# Editing a minibinder against a Leptospira bacteriophage CI repressor

The target was the bacteriophage CI repressor protein from Leptospira.

Target sequence: MSRENYGIADIFMNSRIKKIYEDSGLTQIDFATKLGISHGSLNDLLTGRSKKPSHKTILAMRTEFNINPLWLLTGEGPMFASAEDVDRSNRLNAEFGLLHRLRPLPKLRKIITILEKIPESKLDQVEGILKTFMEK

Starting minibinder sequence: MSEEEREARQSIKILIIMVRYIYKLRRVKDEEAFKIVVMDGIEKIEETFKDDSFFRNIALQLLEETAKSILKKKEERQ

Predicted starting complex, target first:
């Protein structure tokens, strides 16, 4: 059986599409119209039954909702892609503040790599230990 | 609460979720169960970080990376 049919990347992309729709405040019909797709096609994307959005649909998300195509497809980078206004603010923040704000991600990624190596029989103990740090 | 304390608190929440979903994803034997667990993890993250989009997006990215890593290891054992 081919592992390409798992659709893990598709599940996460559809979750991002659902979030964009929910944040828009639009009806499904109006949201679909802005994307240039049918209401049925949008419903298929939102429920996870659909094929990936077309390149035209991805471009429409950028032009109509200011969505970064890389973020939509992969989850990487910022959610919004307005180059001129966001780029000036992000360049100042990215050189100084974004690197500071993103520092939890590399640290967490390193820790999670360690967690993946922990024997299954010890993961409950690790979870318990982590929960003690939430108690004050 | 200081920003450093808040960051640590949100980070620990992510780690707790990740330990639980690493456990669940490693145990499932079939592709559809794997997908259901991933979708459950997305819902848990969205609920836990509903008011914190920054850490919500970090958690979602980490879950995706981890799910792909676990899936790759399962394929290597077959």
């Amino acid at each position: 059986m081919s592992r390409e049919n798992y659709g893990i990347a598709d599940i996460f992309m559809n979750s991002r599409i659902k979030k964009i729709y929910e944040d828009s405040g639009l009806t499904q019909i109006d949201f679909a119209t802005k994307l240039g797709i049918s209401h049925g096609s949008l419903n298929d994307l939102l429920t996870g039954r659909s094929k990936k959005p077309s390149h035209k649909t991805i471009l429409a998300m950028r032009t109509e909702f200011n969505i970064n195509p890389l973020w939509l497809l992969t989850g990487e980078g910022p959610m919004f892609a307005s180059a001129e206004d966001v780029d000036r603010s992000n360049r100042l923040n990215a050189e100084f503040g974004l690197l500071h704000r993103l520092r939890p991600l590399p640290k967490l990624r390193k820790i999670i790599t360690i967690l993946e190596k922990i024997p299954e029989s010890k993961l409950d103990q690790v979870e318990g230990i982590l929960k003690t740090f939430m108690e004050k | 609460m200081s920003e450093e304390e808040r960051e640590a608190r949100q980070s620990i929440k992510i780690l707790i979720i990740m330990v639980r979903y690493i456990y669940k994803l490693r145990r499932v034997k079939d592709e559809e169960a794997f997908k259901i667990v991933v979708m459950d993890g997305i819902e848990k993250i969205e609920e836990t970080f509903k008011d914190d989009s920054f850490f919500r997006n970090i958690a979602l990215q980490l879950l995706e990376e981890t799910a792909k890593s676990i899936l790759k290891k399962k394929e290597e054992r077959q």

All structures and binding effects described here were inferred by computation, and none was measured.

## Along target L108 to I112

The first variant made an edit in each binder helix, S11N, I36D and E65Y, and predicted affinity was essentially unchanged. N11 lay against target L108 as the serine had, and position 36 had no lasting contact as either residue. Y65 rested on target R109, replacing a salt bridge with packing. The starting design remained the parent.

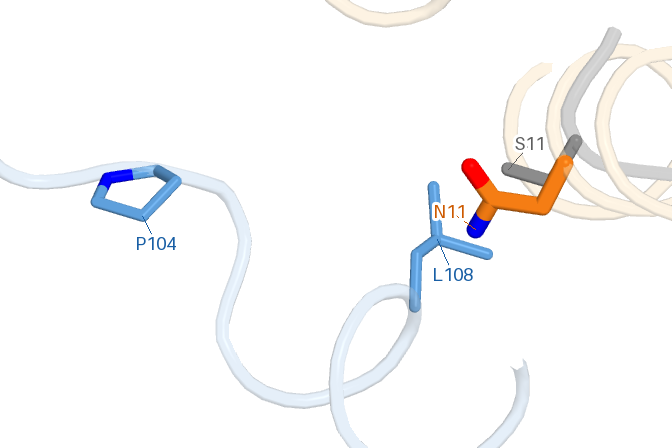
Binder edit S11N beside target P104 and L108, with the old side chain gray, the new one orange and target residues blue. These views use one predicted model apiece and draw its polar contacts as dashes; some don't hold up in repeat predictions, and the text doesn't count them.

E31Y in helix 2, with F55I and E65R in helix 3, also left predicted affinity about level. Y31 reached target R3 and G7 and hydrogen-bonded to the backbone of target I8. However, the smaller I55 lost target P104, and R65 put a positive charge beside target R109. Gains and losses may have cancelled, and the edits were not kept.

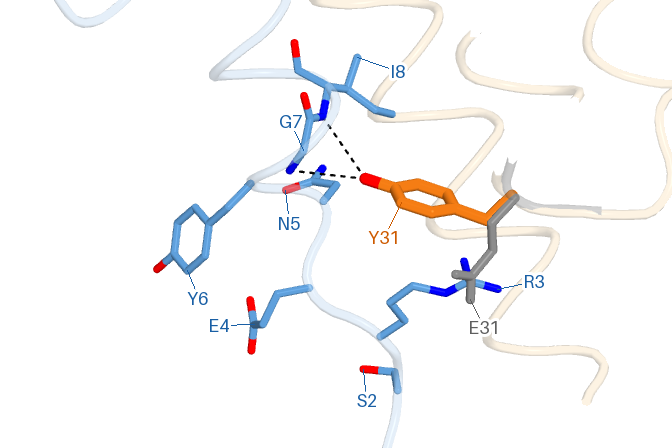
Binder edit E31Y with the target stretch from S2 to I8.

M18F, alone in helix 1, was predicted neither to strengthen nor to weaken binding. The ring met target I112 as methionine had, while binder L15 lost touch with that residue. The extra bulk apparently added little useful packing, and the parent kept M18.

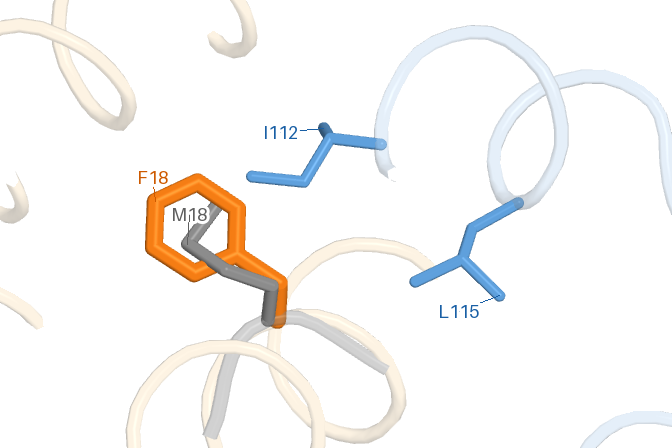
Binder edit M18F near target I112 and L115.

## The end of helix 1 and the adjoining loop

The next variant combined Y23K, M39R and Q61L, and it was expected to be a stronger binder. In helix 1, K23 preserved the tyrosine's packing against target E120 and L123 and added a salt bridge to target D124. Lysine plausibly suited this acidic patch because its carbon chain can pack while its tip pairs with a carboxylate. R39 in helix 2 settled against target I11, and L61 in helix 3 against target L105, residues that their predecessors had only grazed. No edit was tested alone, so the credit belonged to the group, and all three entered the new parent.

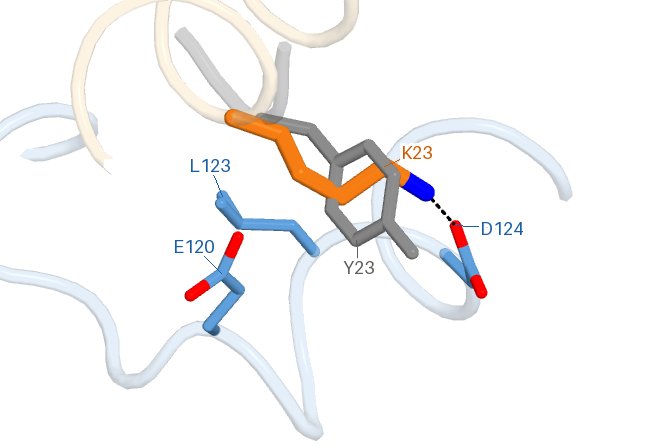
Binder edit Y23K with target E120, L123 and D124.

Predicted affinity held steady with K29V. Neither side chain at this position, in the loop after helix 1, engaged the target consistently, which probably explained why removing the charge mattered so little. The edit was dropped.

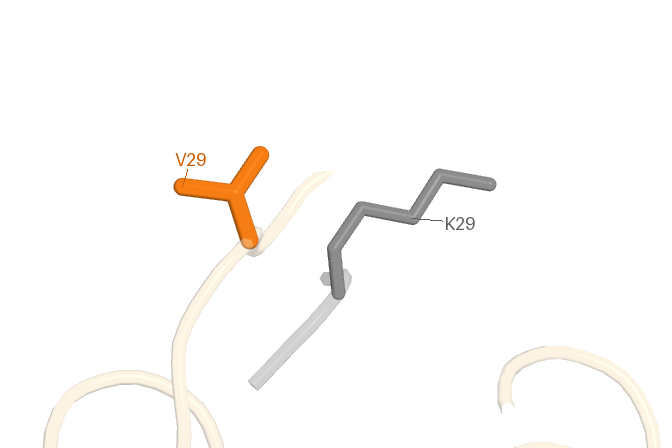
Binder edit K29V, with no target residue close enough to be drawn.

## The hydrophobic face and its borders

With L15I, E31S and T66N, predicted affinity fell. In helix 1, I15 still touched target L108, I111 and L130 but no longer I112. S31 gave up a marginal contact with target Y6, and N66 in helix 3 kept target I112 but lost target E116. Isoleucine branches closer to the backbone than leucine, and asparagine lacks threonine's methyl group, so either could have loosened the fit. The parent was retained.

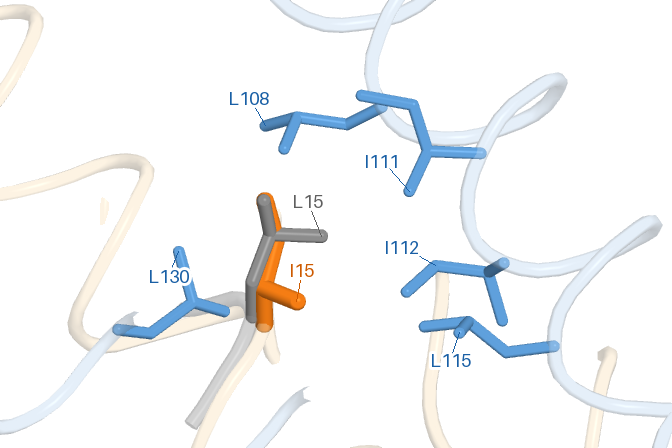
Binder edit L15I among target L108, I111, I112, L115 and L130.

E7D, K29L and I70L together were predicted to weaken binding greatly. The variant could not be placed reliably on the target, so its contacts were unknown. In the parent, E7 in helix 1 leaned on target P104, while K29 in the loop and I70 in helix 3 had no stable partners on the target. Those contacts did not explain so large a loss, and the variant was discarded.

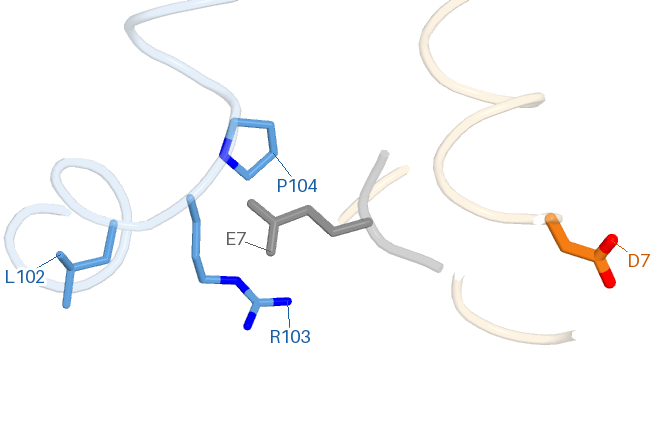
Binder edit E7D, with the variant laid onto the parent's pose, near target L102, R103 and P104.

The single edit I22N gave what was expected to be a weaker binder. From helix 1, I22 had pressed against target L115 and E116, whereas asparagine only brushed them. Binder S11, I12 and K23 also lost packing along the same helix. This suggested that position 22 needed a hydrophobic side chain to help seat the helix, and isoleucine stayed.

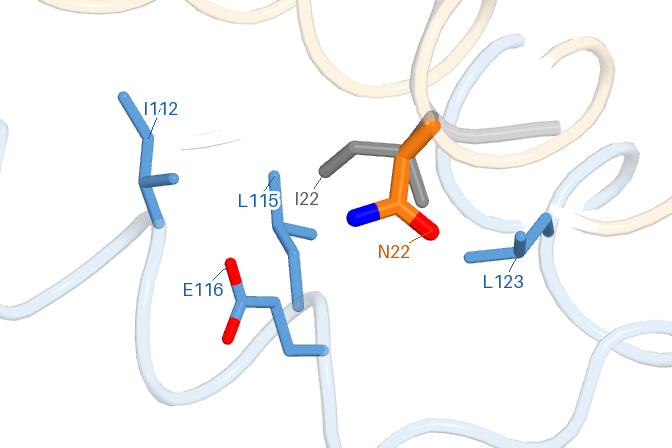
Binder edit I22N with target I112, L115, E116 and L123.

A variant carrying E7D, R20E and L62Q showed no clear change in predicted affinity. In helix 1, D7 lost target P104, while E20 gave up both a salt bridge to target E127 and an unfavorable approach to target K131. In helix 3, Q62 surrendered leucine's packing against target L105 and L108, but kept target I112 and hydrogen-bonded to target R109. The new polar bonds may have offset the lost hydrophobic contact. None of these edits was carried forward.

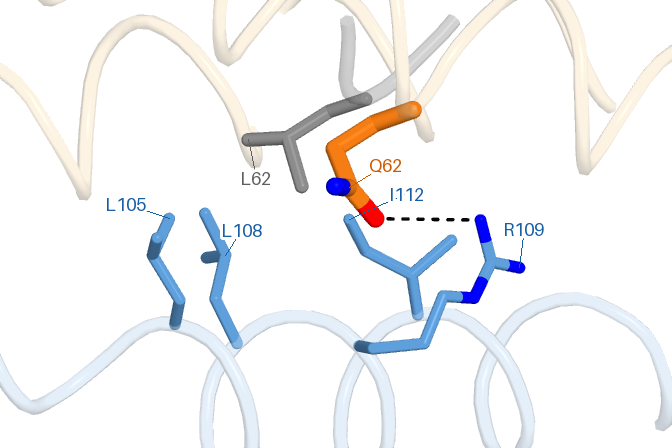
Binder edit L62Q beside target L105, L108, R109 and I112.

Predicted affinity fell sharply with M18I, F54P and E75R. The binder shifted on the target, position 18 lost target I112, and position 75, late in helix 3, lost target E4. F54 had no persistent contact in this parent, but proline restricts the backbone and might have altered the start of helix 3. The three effects could not be separated, and the parent stood.

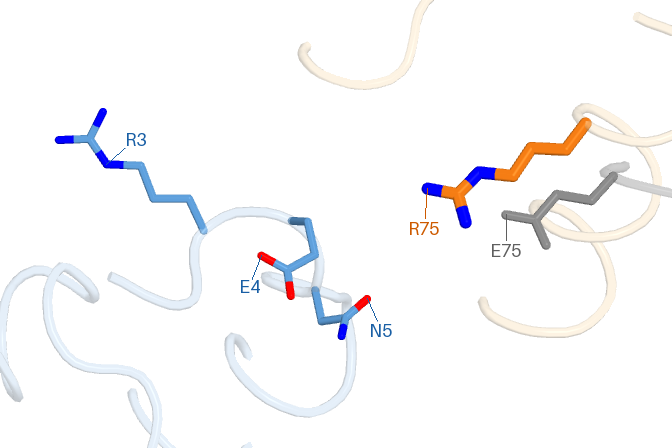
Binder edit E75R near target R3, E4 and N5.

## Charged patches and nearby packing

N57Q in helix 3 made no appreciable difference to predicted binding. The longer glutamine lay against target K19, which asparagine had scarcely reached. Contact with a flexible lysine may have been worth little, and the edit was not adopted.

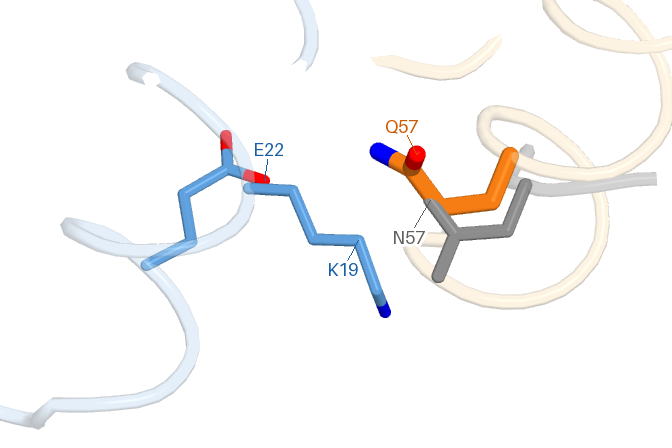
Binder edit N57Q with target K19 and E22.

The R20K variant was expected to bind about as well as the parent. Arginine had paired with target E127 while sitting near the like-charged target K131, and lysine did neither. Losing an attraction together with a repulsion could have been an even trade, so that little changed overall. R20 remained.

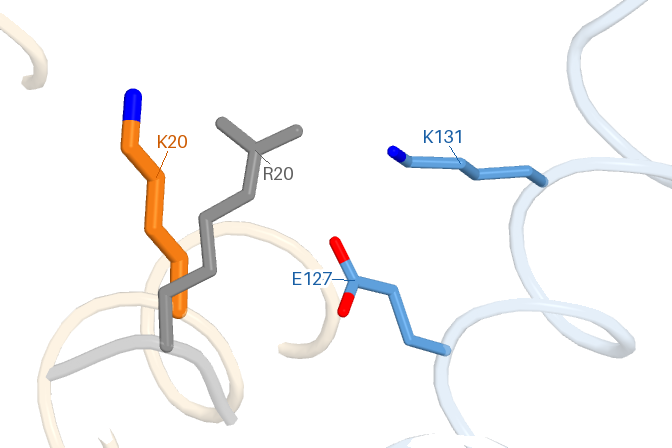
Binder edit R20K near target E127 and K131.

I22A, R39E and I58L were jointly predicted to weaken binding. E39 stayed on target I11 and formed a salt bridge with target K51, and L58 in helix 3 fitted more closely against target L105 and L108. Alanine at position 22, however, no longer reached target L115 or E116. Given the result for I22N, that loss was the likeliest cause, although this variant did not isolate it. All three edits were set aside.

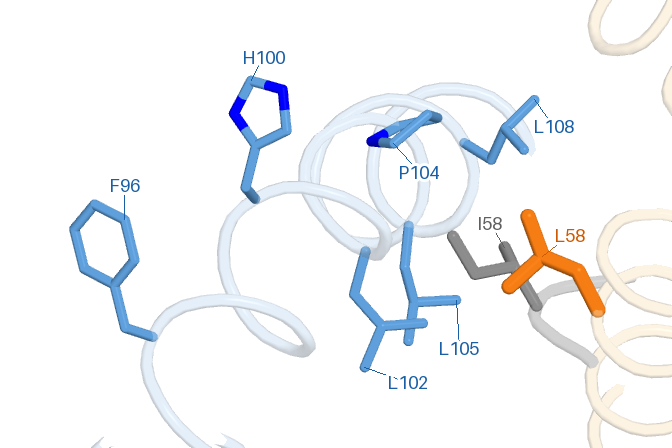
Binder edit I58L among target residues including L102, P104, L105 and L108.

With I42L in helix 2, predicted affinity stayed where it was. Leucine lost the isoleucine's contact with target F12 and only skimmed target I11 and S15. That contact seemed dispensable, perhaps because helix 3 also covered target F12. The parent was unchanged.

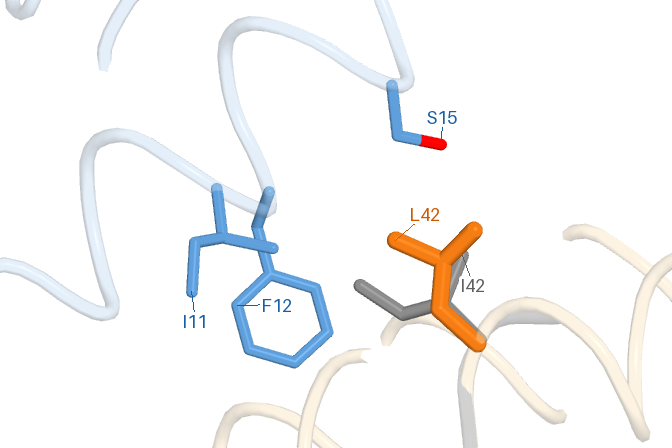
Binder edit I42L beside target I11, F12 and S15.

R20Y had no evident effect on predicted affinity and was not kept. Tyrosine made no sustained contact, leaving both target E127 and K131. Together with the lysine and glutamate variants, this implied that the arginine contributed little on balance, despite its salt bridge.

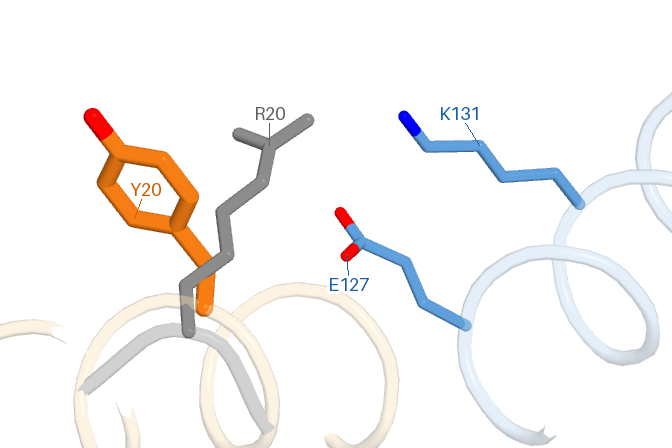
Binder edit R20Y with target E127 and K131.

## The surfaces near target P104 and E4

S11W, alone in helix 1, was predicted to strengthen binding. Serine had touched only target L108, whereas tryptophan spread across target P104, L105 and L108. Nearby, binder F54 gained target L98, binder I58 gained target L102, and binder E7 exchanged its contact with target P104 for a salt bridge to target R101. Binder L15 lost target I111 and I112, but the broad ring apparently more than compensated by covering a nonpolar patch that neither serine nor asparagine had spanned. This variant became the parent.

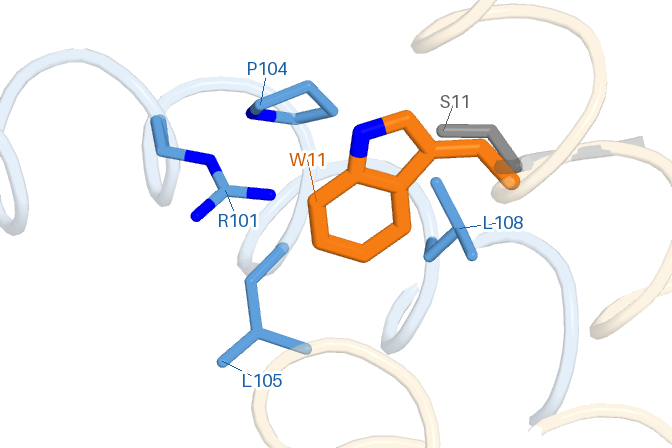
Binder edit S11W with target R101, P104, L105 and L108.

The variant with W11S, R39K and N57Q was expected to be a much weaker binder. Serine again reached only target L108, and the contacts of binder E7 with target R101 and binder F54 with target L98 disappeared. K39 still met target I11, while Q57 lost the contact with target K19 that asparagine made in this parent. Removing tryptophan probably accounted for much of the fall, since S11W had been tested alone, but the other edits may have added to it. The parent was kept.

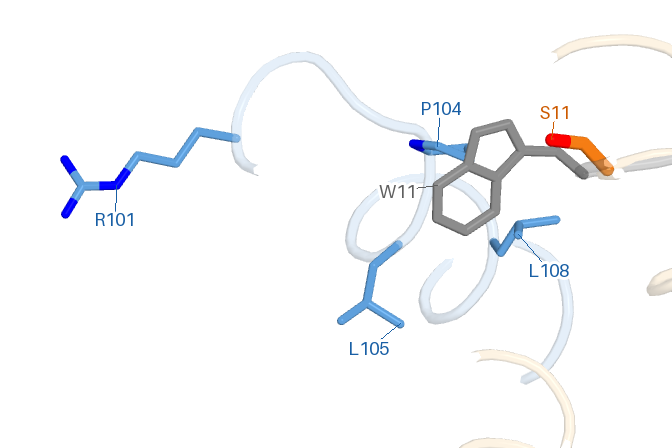
Binder edit W11S with target R101, P104, L105 and L108.

E75R on its own left predicted affinity much the same. Glutamate had no regular partner in this parent, whereas arginine lay against target E4 and formed a salt bridge with it. An ion pair near the ends of both chains may have gained little over contact with water. The result also hinted that M18I or F54P lay behind the loss when they accompanied E75R, although the parent differed then. The edit was not retained.

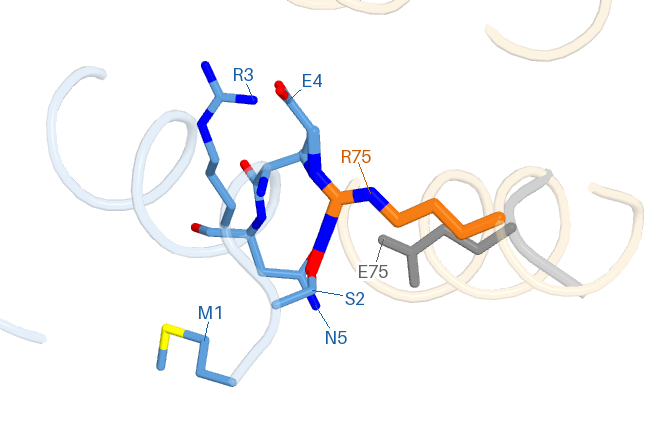
Binder edit E75R beside the target stretch from M1 to N5.

## The interface as a whole

The best design overall carried S11W, Y23K, M39R and Q61L. It was expected to be a far stronger binder than the starting design, and its interface was modelled with confidence.

Final sequence: MSEEEREARQWIKILIIMVRYIKKLRRVKDEEAFKIVVRDGIEKIEETFKDDSFFRNIALLLLEETAKSILKKKEERQ

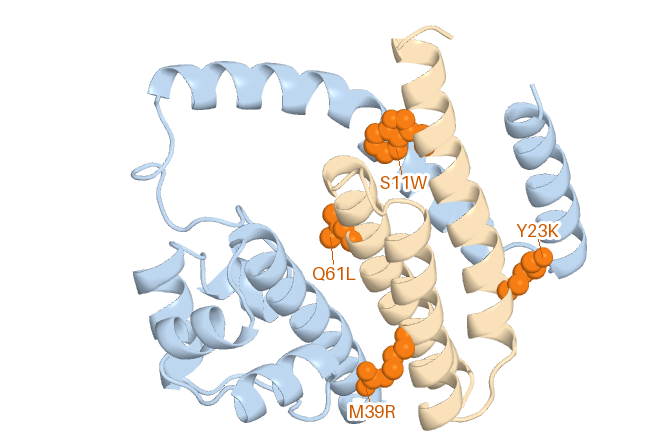
The whole final complex, with the target pale blue, the binder pale orange and side chains that differ from the start as orange spheres.

The predictions favored a largely hydrophobic face on binder helix 1. The clearest preferences were a large aromatic residue at position 11, over target P104, L105 and L108, and a substantial aliphatic residue at position 22, against target L115 and E116. Between them, binder I12, L15, I16, M18 and V19 supplied further nonpolar packing. Binder F34, V38 and L63 covered target I8 and F12, although these three positions were never varied.

Lysine at binder position 23, facing target D124 and E127, was favored as part of a group with R39 and L61. Binder R27, E64 and K73 also complemented nearby target charges. Yet a salt bridge alone was a poor guide, since removing one at binder position 20 or adding one at position 75 left predicted affinity level.

The predictions argued against small or polar side chains at binder positions 11 and 22. With less certainty about the individual edits, they also disfavored the combinations containing L15I and T66N, K29L and I70L, or M18I and F54P. Above all, they favored covering the target's nonpolar patches with side chains large enough to reach across them.